The starting design is a nanobody aimed at Alba, a DNA/RNA-binding protein from Ignicoccus, and it sits mainly along one of the target's helices.

Target sequence: MTKEVIVVRDKPVSEYVLNAVVAFNSGAEEVEIVGRGRYISKAVVVFNRLRERLEETLKVVNVEIGSEESRRGRPVAYIKIRVTQGL

Starting nanobody: QVQLQESGGGLVQAGGSLRLSCAASGQTSGLIAMGWFRQAPGKEREFVALIVLRRGSTYYADSVQGRFTISRDNAETTVYLQMNSLKPEDTAVYYCAAYVRKPGPSFGYPRYWGQGTQVTVSS

Structure prediction before any mutation:
């Protein structure tokens, strides 16, 4: 049950997509794309670009949305998109 | 235990073309993908192009999509980067990089890097 986590921040979308592609080709069973706060929309963009490239072979296992407590005790919104590559 | 050797860099006028080559030697059977990164002065190294060796799937940075083409030689584990419609902002040191099959902490990073080849695009 190998899961690789990609936390989306300031790097270009194409680099996160690259990391996901390499993850699957290196033996990862699942990739989880994580965006927090202002990076939530960018995490969705990364997912959409990856889906465009992998099309029907990409399957969404789960999408989790919520809030978690930051170091400063404030809630921080997040999205976690967990995907696998079938066939 | 894998060596990557780039060639084909040089000076070219804007609008021109250049083809880079990267030959992999040594224990190449473990390689799963090869690609190109570049670094302009004062900037961070950035992804350019990747080819998955077994499937032949290709991936490009947005800034080069439609202008650059990555390809491979099946017999020799050599990859090529055809660069067309070159712009001054393509000026950088171009690095060949190679990935191996390995889950774990090295995941997502190339295991092997070449020495780099300079590409300079003049206006």

Numbering is sequential along each chain, with no antibody scheme. All structures and outcomes here are computed; nothing was measured experimentally.

The binder's framework Phe47 rests on target Glu15 and Leu18, and its Asp62 forms a salt bridge with target Arg49. Binder Leu50 and Tyr99 cover target Leu18 and Val22, respectively, while Ile32, Val52 and Arg101 gather around the helix's end at target Asn25 and Ser26. Below, mutations are always in the binder, and their contact partners are always target residues.

## Round 1: p.Tyr59Phe and p.Gly104Trp

Tyr59 in CDR2 lies against Val21 and Arg53, while Gly104 in CDR3 only grazes Glu4. Introduced together, these mutations are a predicted setback for binding, so the starting sequence remains the working design.

The variant has no reliable pose. Losing the hydroxyl or putting a bulky ring in place of a flexible glycine could each be responsible.

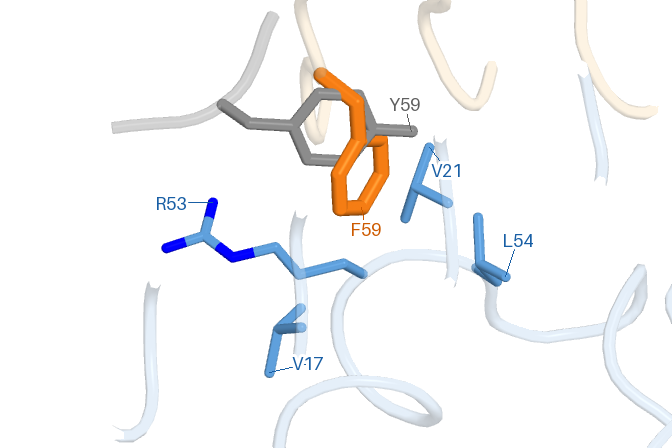
Close-up of p.Tyr59Phe near target Val17, Val21 and Arg53, with the old side chain gray, the new one orange and target residues blue. Each close-up shows one of several predicted models, with close polar atoms joined by dashes; the discussion ignores those that don't recur across predictions.

## Round 2: p.Tyr99Trp

Consider p.Tyr99Trp, at a CDR3 residue that rests on Val22. Relative to the working design, predicted affinity is lowered, and Tyr stays.

No dependable placement emerges. My guess is that the larger indole fits poorly against the helix.

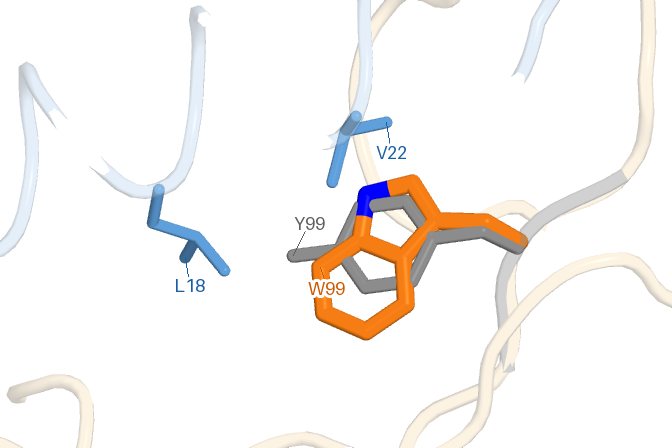
p.Tyr99Trp overlaid on the earlier pose, with target Leu18 and Val22.

## Round 3: p.Tyr59Ile and p.Phe107Arg

Tyr59 touches Val21 and Arg53, and Phe107 in CDR3 lies across Glu4, Ala23, Ser26 and Ala28. Here's my read on the pair: probably a gain in affinity, going by the prediction. This becomes the working design.

Ile59 settles on Val17 and Val21, a natural match of branched hydrocarbon side chains. Arg107 keeps the Ala23, Ser26 and Ala28 contacts and forms a salt bridge with Glu4. Both look sensible, but this round cannot divide the credit.

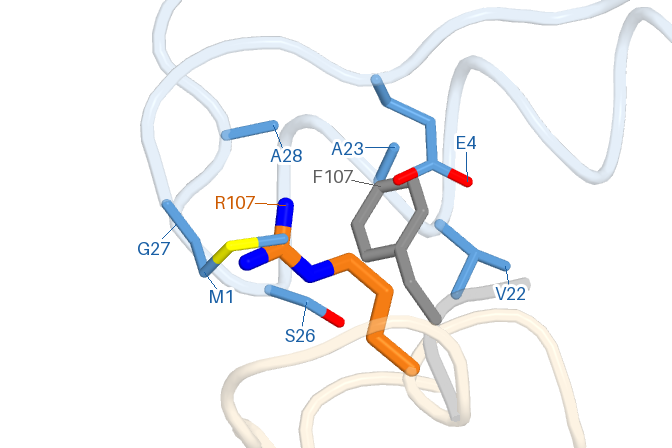
p.Phe107Arg with target Glu4, Ala23, Ser26 and Ala28.

## Round 4: p.Val100Glu and p.Arg101Gly

In CDR3, Val100 just brushes Ser26 and Arg101 leans on it. Carrying both mutations, the modelled complex appears about as stable as the working design, which is kept.

Glu100 and Gly101 each make only glancing contact with Ser26. The Arg101 side chain seems dispensable here, unless the two effects cancel.

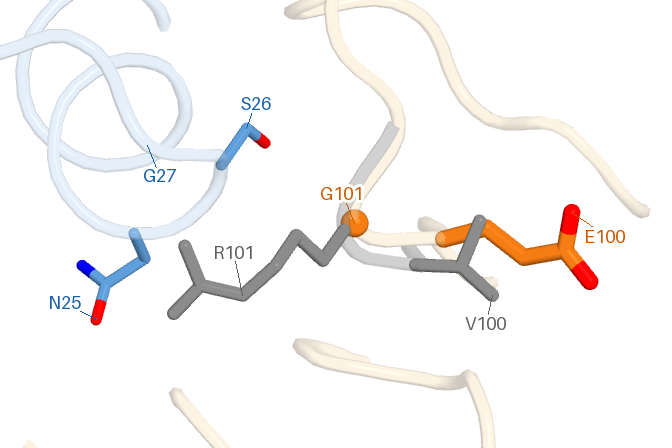
p.Arg101Gly and p.Val100Glu beside target Asn25, Ser26 and Gly27.

## Round 5: p.Arg107Phe

Arg107 pairs with Glu4 and touches Ala23, Ser26 and Ala28. Introduced into this binder, the reversion to Phe is a large predicted setback, so Arg remains.

The complex can no longer be modelled with confidence. This isolates one half of round 3: with Ile59 present, Arg107 matters, plausibly because it suits this polar edge better than a hydrophobic ring does.

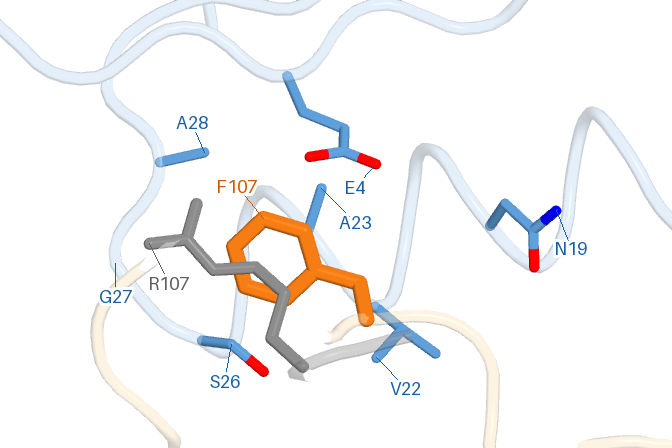
p.Arg107Phe near target Glu4, Ala23, Ser26 and Ala28.

## Round 6: p.Ile32Leu

Consider p.Ile32Leu in CDR1, where Ile sits against Asn25 and Ser26. Computed affinity is lowered, and the mutation is dropped.

Leu reaches the same residues, and Ile59 picks up Leu18, but Arg101 loses Ser26 and Arg107 loses Ser26 and Ala28. Moving the side chain's branch point may disturb how neighbouring CDR3 sits.

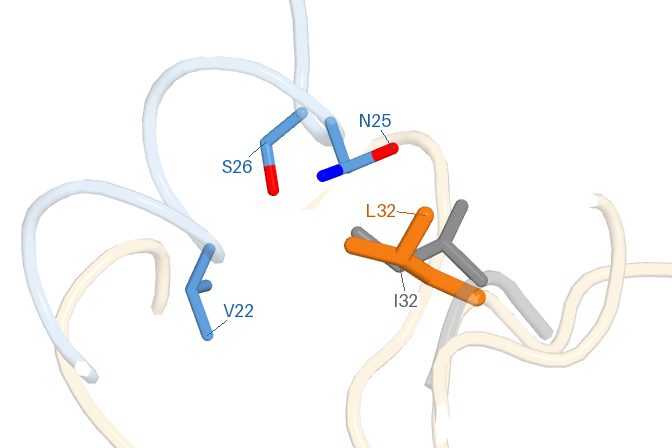
p.Ile32Leu with target Val22, Asn25 and Ser26.

## Round 7: p.Ile59Met

Ile59 covers Val17 and Val21. My read on p.Ile59Met: probably a large loss in predicted affinity. Ile stays.

There is no trustworthy pose to inspect. Met is also hydrophobic, so I suspect this patch favors a compact, branched shape over a long, flexible one.

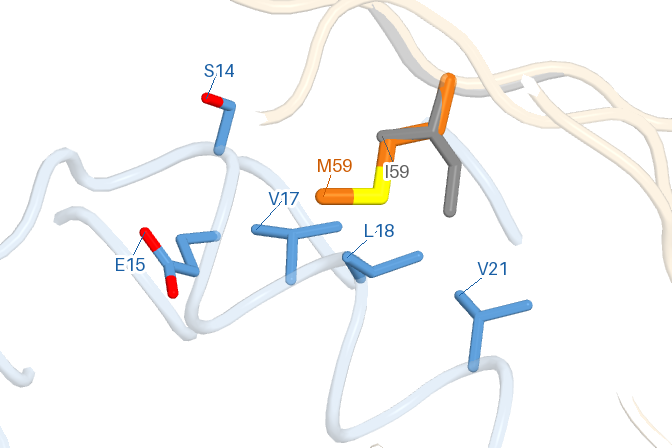
p.Ile59Met overlaid on the earlier pose, near target Val17, Leu18 and Val21.

## Round 8: p.Gly104Arg

Gly104 has no lasting contact with the target in the working design. Carrying p.Gly104Arg, the modelled complex appears about equally stable, and Gly is kept.

Arg104 finds no steady partner either, which may explain the indifference. Arg101 loses Ser26 and Arg107 loses Ser26 and Ala28, without evident cost. Those same losses are therefore unlikely to explain round 6 by themselves.

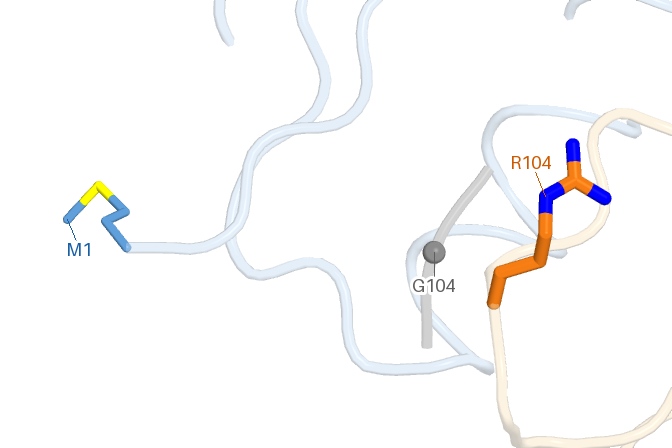
p.Gly104Arg with target Met1.

## Round 9: p.Pro110Glu

Pro110 in CDR3 makes no persistent contact with the target. Introduced into this binder, p.Pro110Glu is a predicted improvement for binding and joins the working design.

Glu110 has no steady contact either, but other residues shift: Ile59 and Tyr99 both gain Leu18, and Arg107 trades Ser26 for Thr2. The effect is presumably indirect. Removing proline's backbone constraint may let the loop settle better, though the added charge could also contribute.

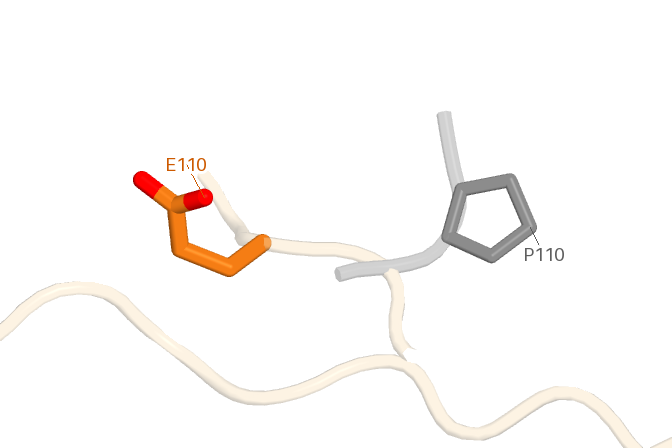
p.Pro110Glu with the old binder overlaid on the new pose and no target residue close enough to draw.

## Round 10: p.Arg107Phe

Consider this reversion with Glu110 present, where Arg107 now lies on Thr2 and Gly27. Predicted affinity is lowered, though less sharply than in round 5, and Arg stays.

Phe keeps Thr2 and Gly27 and adds Ala28, so the contacts don't explain the loss. Arg is favored even without a steady Glu4 salt bridge, perhaps through broader attraction to nearby acidic residues.

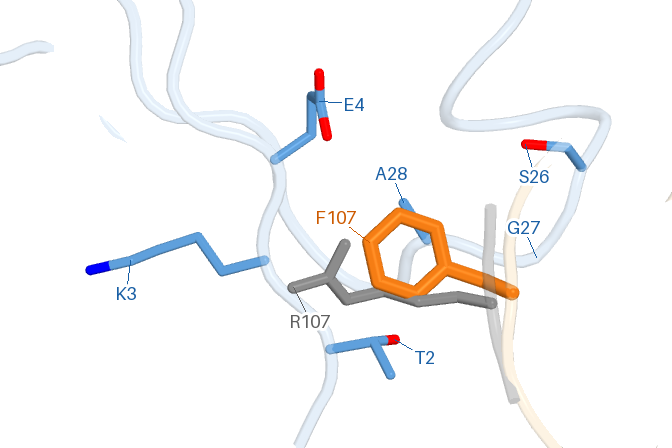
p.Arg107Phe near target Thr2, Glu4, Gly27 and Ala28.

## Round 11: p.Ile59Glu

Ile59 now touches Val17, Leu18, Val21 and Arg53. My read of the prediction for p.Ile59Glu: probably a large loss in affinity. The working design is unchanged.

Glu forms a salt bridge with Arg53, and binder Val52 gains Asn25, but position 59 lets go of Val17, Leu18 and Val21. An ion pair at the surface competes with water and apparently cannot repay that lost hydrophobic packing.

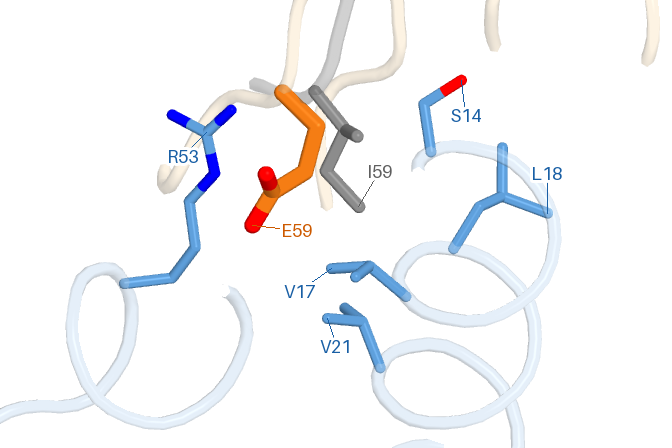
p.Ile59Glu with target Val17, Leu18, Val21 and Arg53.

## Round 12: p.Gly108Asn and p.Tyr109Asp

In CDR3, Gly108 makes a backbone-to-backbone hydrogen bond with Ser26, and Tyr109 lies over Val22 and Ser26. Carrying both mutations, the modelled complex appears far less stable than the working design, so neither is kept.

No convincing pose results. Replacing a ring with a carboxylate beside hydrophobic Val22 is my main suspect, but Asn108 could also upset the backbone.

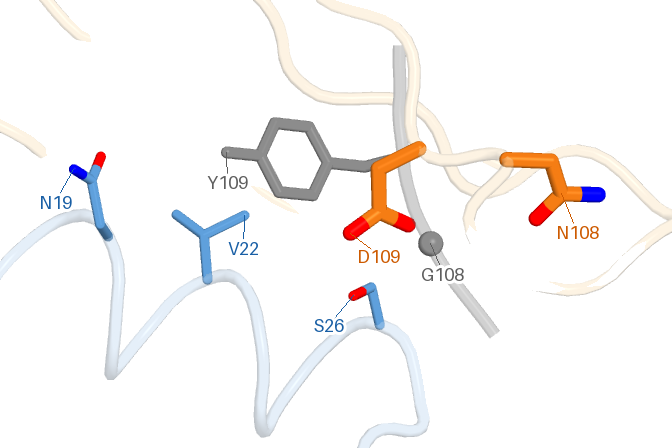
p.Tyr109Asp and p.Gly108Asn overlaid on the earlier pose, with target Asn19, Val22 and Ser26.

## Round 13: p.Leu50Tyr

Leu50 in CDR2 sits against Leu18. Introduced into this binder, p.Leu50Tyr is a major predicted setback, and Leu is retained.

The binder's placement becomes uncertain. With binder Phe47, Ile59 and Tyr99 also surrounding target Leu18, there is probably too little room for another ring.

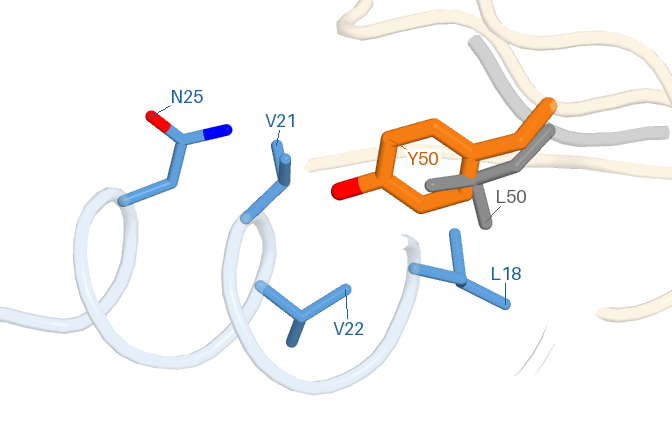
p.Leu50Tyr near target Leu18, Val21 and Val22.

## Round 14: p.Ile32Leu

Consider p.Ile32Leu with Glu110 in place and Ile32 still against Asn25 and Ser26. Modelled affinity is again lowered, so Ile remains.

Leu keeps both contacts. Arg107 gains a hydrogen bond to Thr2 and a salt bridge with Glu29, while Ile59 loses Val17. The knock-on changes differ from round 6, so I infer a preference for Ile's shape without a clear mechanism.

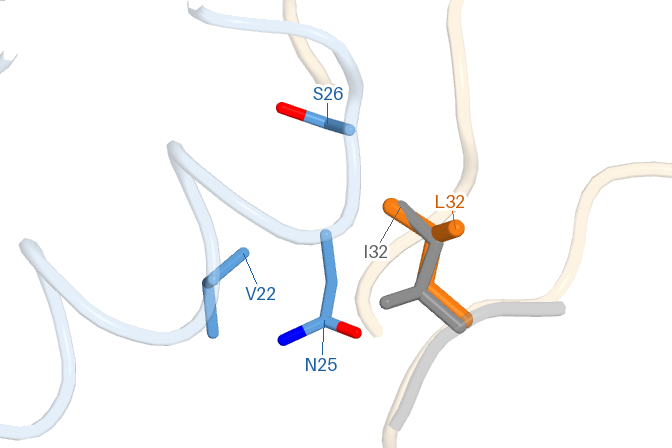
p.Ile32Leu beside target Val22, Asn25 and Ser26.

## Round 15: p.Tyr109Trp

Tyr109 covers Val22 and Ser26. My read on p.Tyr109Trp: probably no real difference in computed affinity. The working design keeps Tyr.

Trp covers the same residues, although Gly108 loses its backbone hydrogen bond to Ser26. This position seems to have room for a larger ring, with no net benefit.

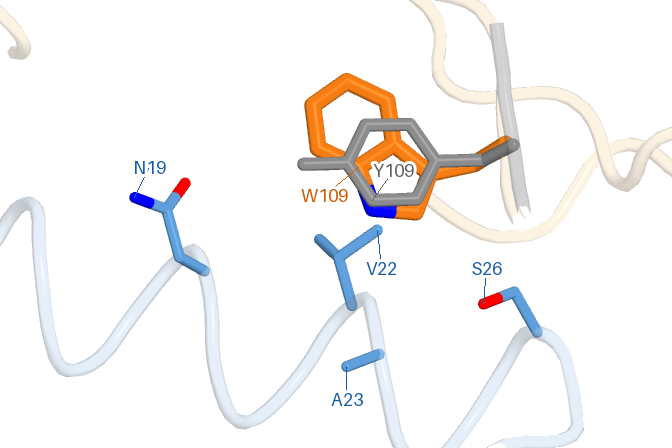
p.Tyr109Trp with target Asn19, Val22, Ala23 and Ser26.

## Round 16: p.Ile59Phe and p.Tyr109Met

Ile59 contacts Val17, Leu18, Val21 and Arg53, and Tyr109 contacts Val22 and Ser26. Carrying both mutations, the predicted complex appears much less stable than the working design, and both are discarded.

The pose is too uncertain to read. Phe may crowd the patch at 59, or Met may be a poor substitute for the ring at 109; the two cannot be separated here.

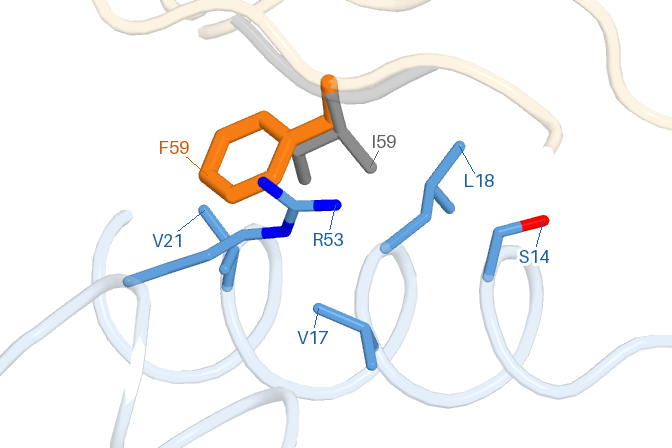
p.Ile59Phe overlaid on the earlier pose, near target Val17, Leu18, Val21 and Arg53.

## Round 17: p.Leu50Val and p.Gly108Ser

Leu50 touches Leu18, and Gly108 hydrogen-bonds to the Ser26 backbone. Introduced together, these mutations are predicted to be neutral for binding, and neither is carried forward.

Val50 still reaches Leu18. Ser108 only skims Ser26, but the Arg107 backbone now hydrogen-bonds to that residue, possibly compensating. A smaller aliphatic side chain seems acceptable at 50, at least in this pairing.

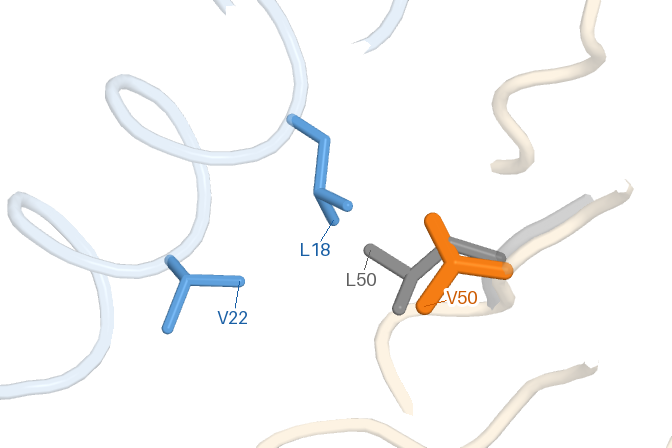
p.Leu50Val with target Leu18 and Val22.

## Round 18: p.Ser57Leu

Consider p.Ser57Leu, at a CDR2 residue with no stable target contact. Predicted affinity is raised, and this becomes the working design.

Leu57 reaches Val21. It likely extends the hydrophobic cover provided by Ile59, burying surface that the short, polar Ser leaves open.

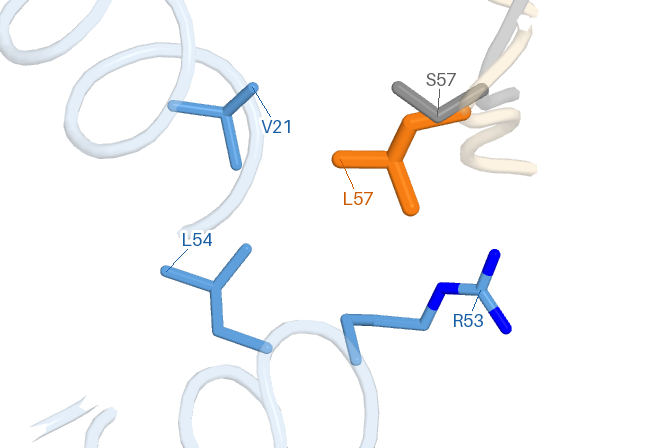
p.Ser57Leu near target Val21, Arg53 and Leu54.

## Round 19: p.Tyr99Met

Tyr99 spans Leu18 and Val22. My read on p.Tyr99Met: probably a steep loss in predicted affinity. Tyr stays.

The model yields no credible pose. Since both larger Trp and flexible Met fare worse, this site probably depends on tyrosine's size and flat shape, and perhaps its hydroxyl.

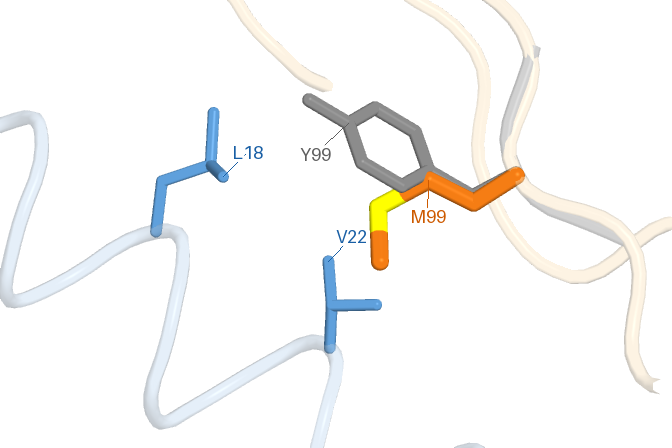
p.Tyr99Met overlaid on the earlier pose, with target Leu18 and Val22.

## The final design

The best design overall comes from round 18 and carries p.Ser57Leu, p.Tyr59Ile, p.Phe107Arg and p.Pro110Glu. It is predicted to bind far better than the start, with a confidently modelled interface.

Final sequence: QVQLQESGGGLVQAGGSLRLSCAASGQTSGLIAMGWFRQAPGKEREFVALIVLRRGLTIYADSVQGRFTISRDNAETTVYLQMNSLKPEDTAVYYCAAYVRKPGPSRGYERYWGQGTQVTVSS

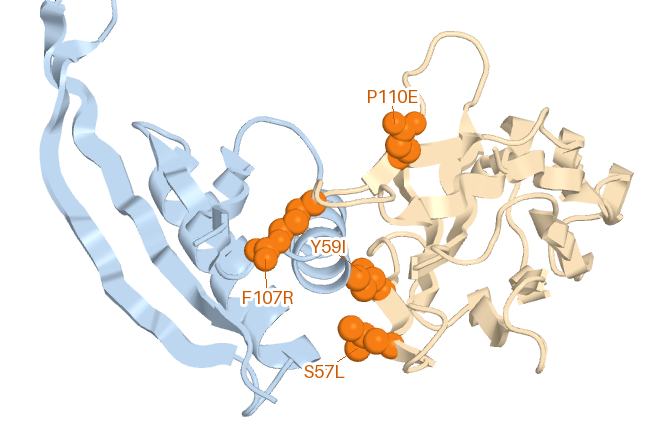
The whole final complex, with the target pale blue, the binder pale orange and side chains that differ from the start as orange spheres.

## What this target wants

The predictions favor closely fitted hydrophobic cover over target Val17, Leu18, Val21 and Val22. On the binder, that means branched Ile at 59, Leu at 57, a modest aliphatic residue at 50, Tyr at 99 and an aromatic ring, Tyr or Trp, at 109.

At the polar end of the helix, they favor binder Ile32 against target Asn25 and Ser26, and binder Arg107 beside target Thr2 and Gly27. Glu is preferred over Pro at binder 110, apparently for indirect reasons, while 100, 101 and 104 tolerate some changes without gain. Binder Phe47 on target Leu18 and the salt bridge from binder Asp62 to target Arg49 appear in both the starting and final models but are untested.

The predictions argue against extra bulk at binder 50 or 99, flexible Met at 59 or 99, Leu at 32 and Phe at 107. They also warn against giving up packing on the hydrophobic helix face to gain a salt bridge.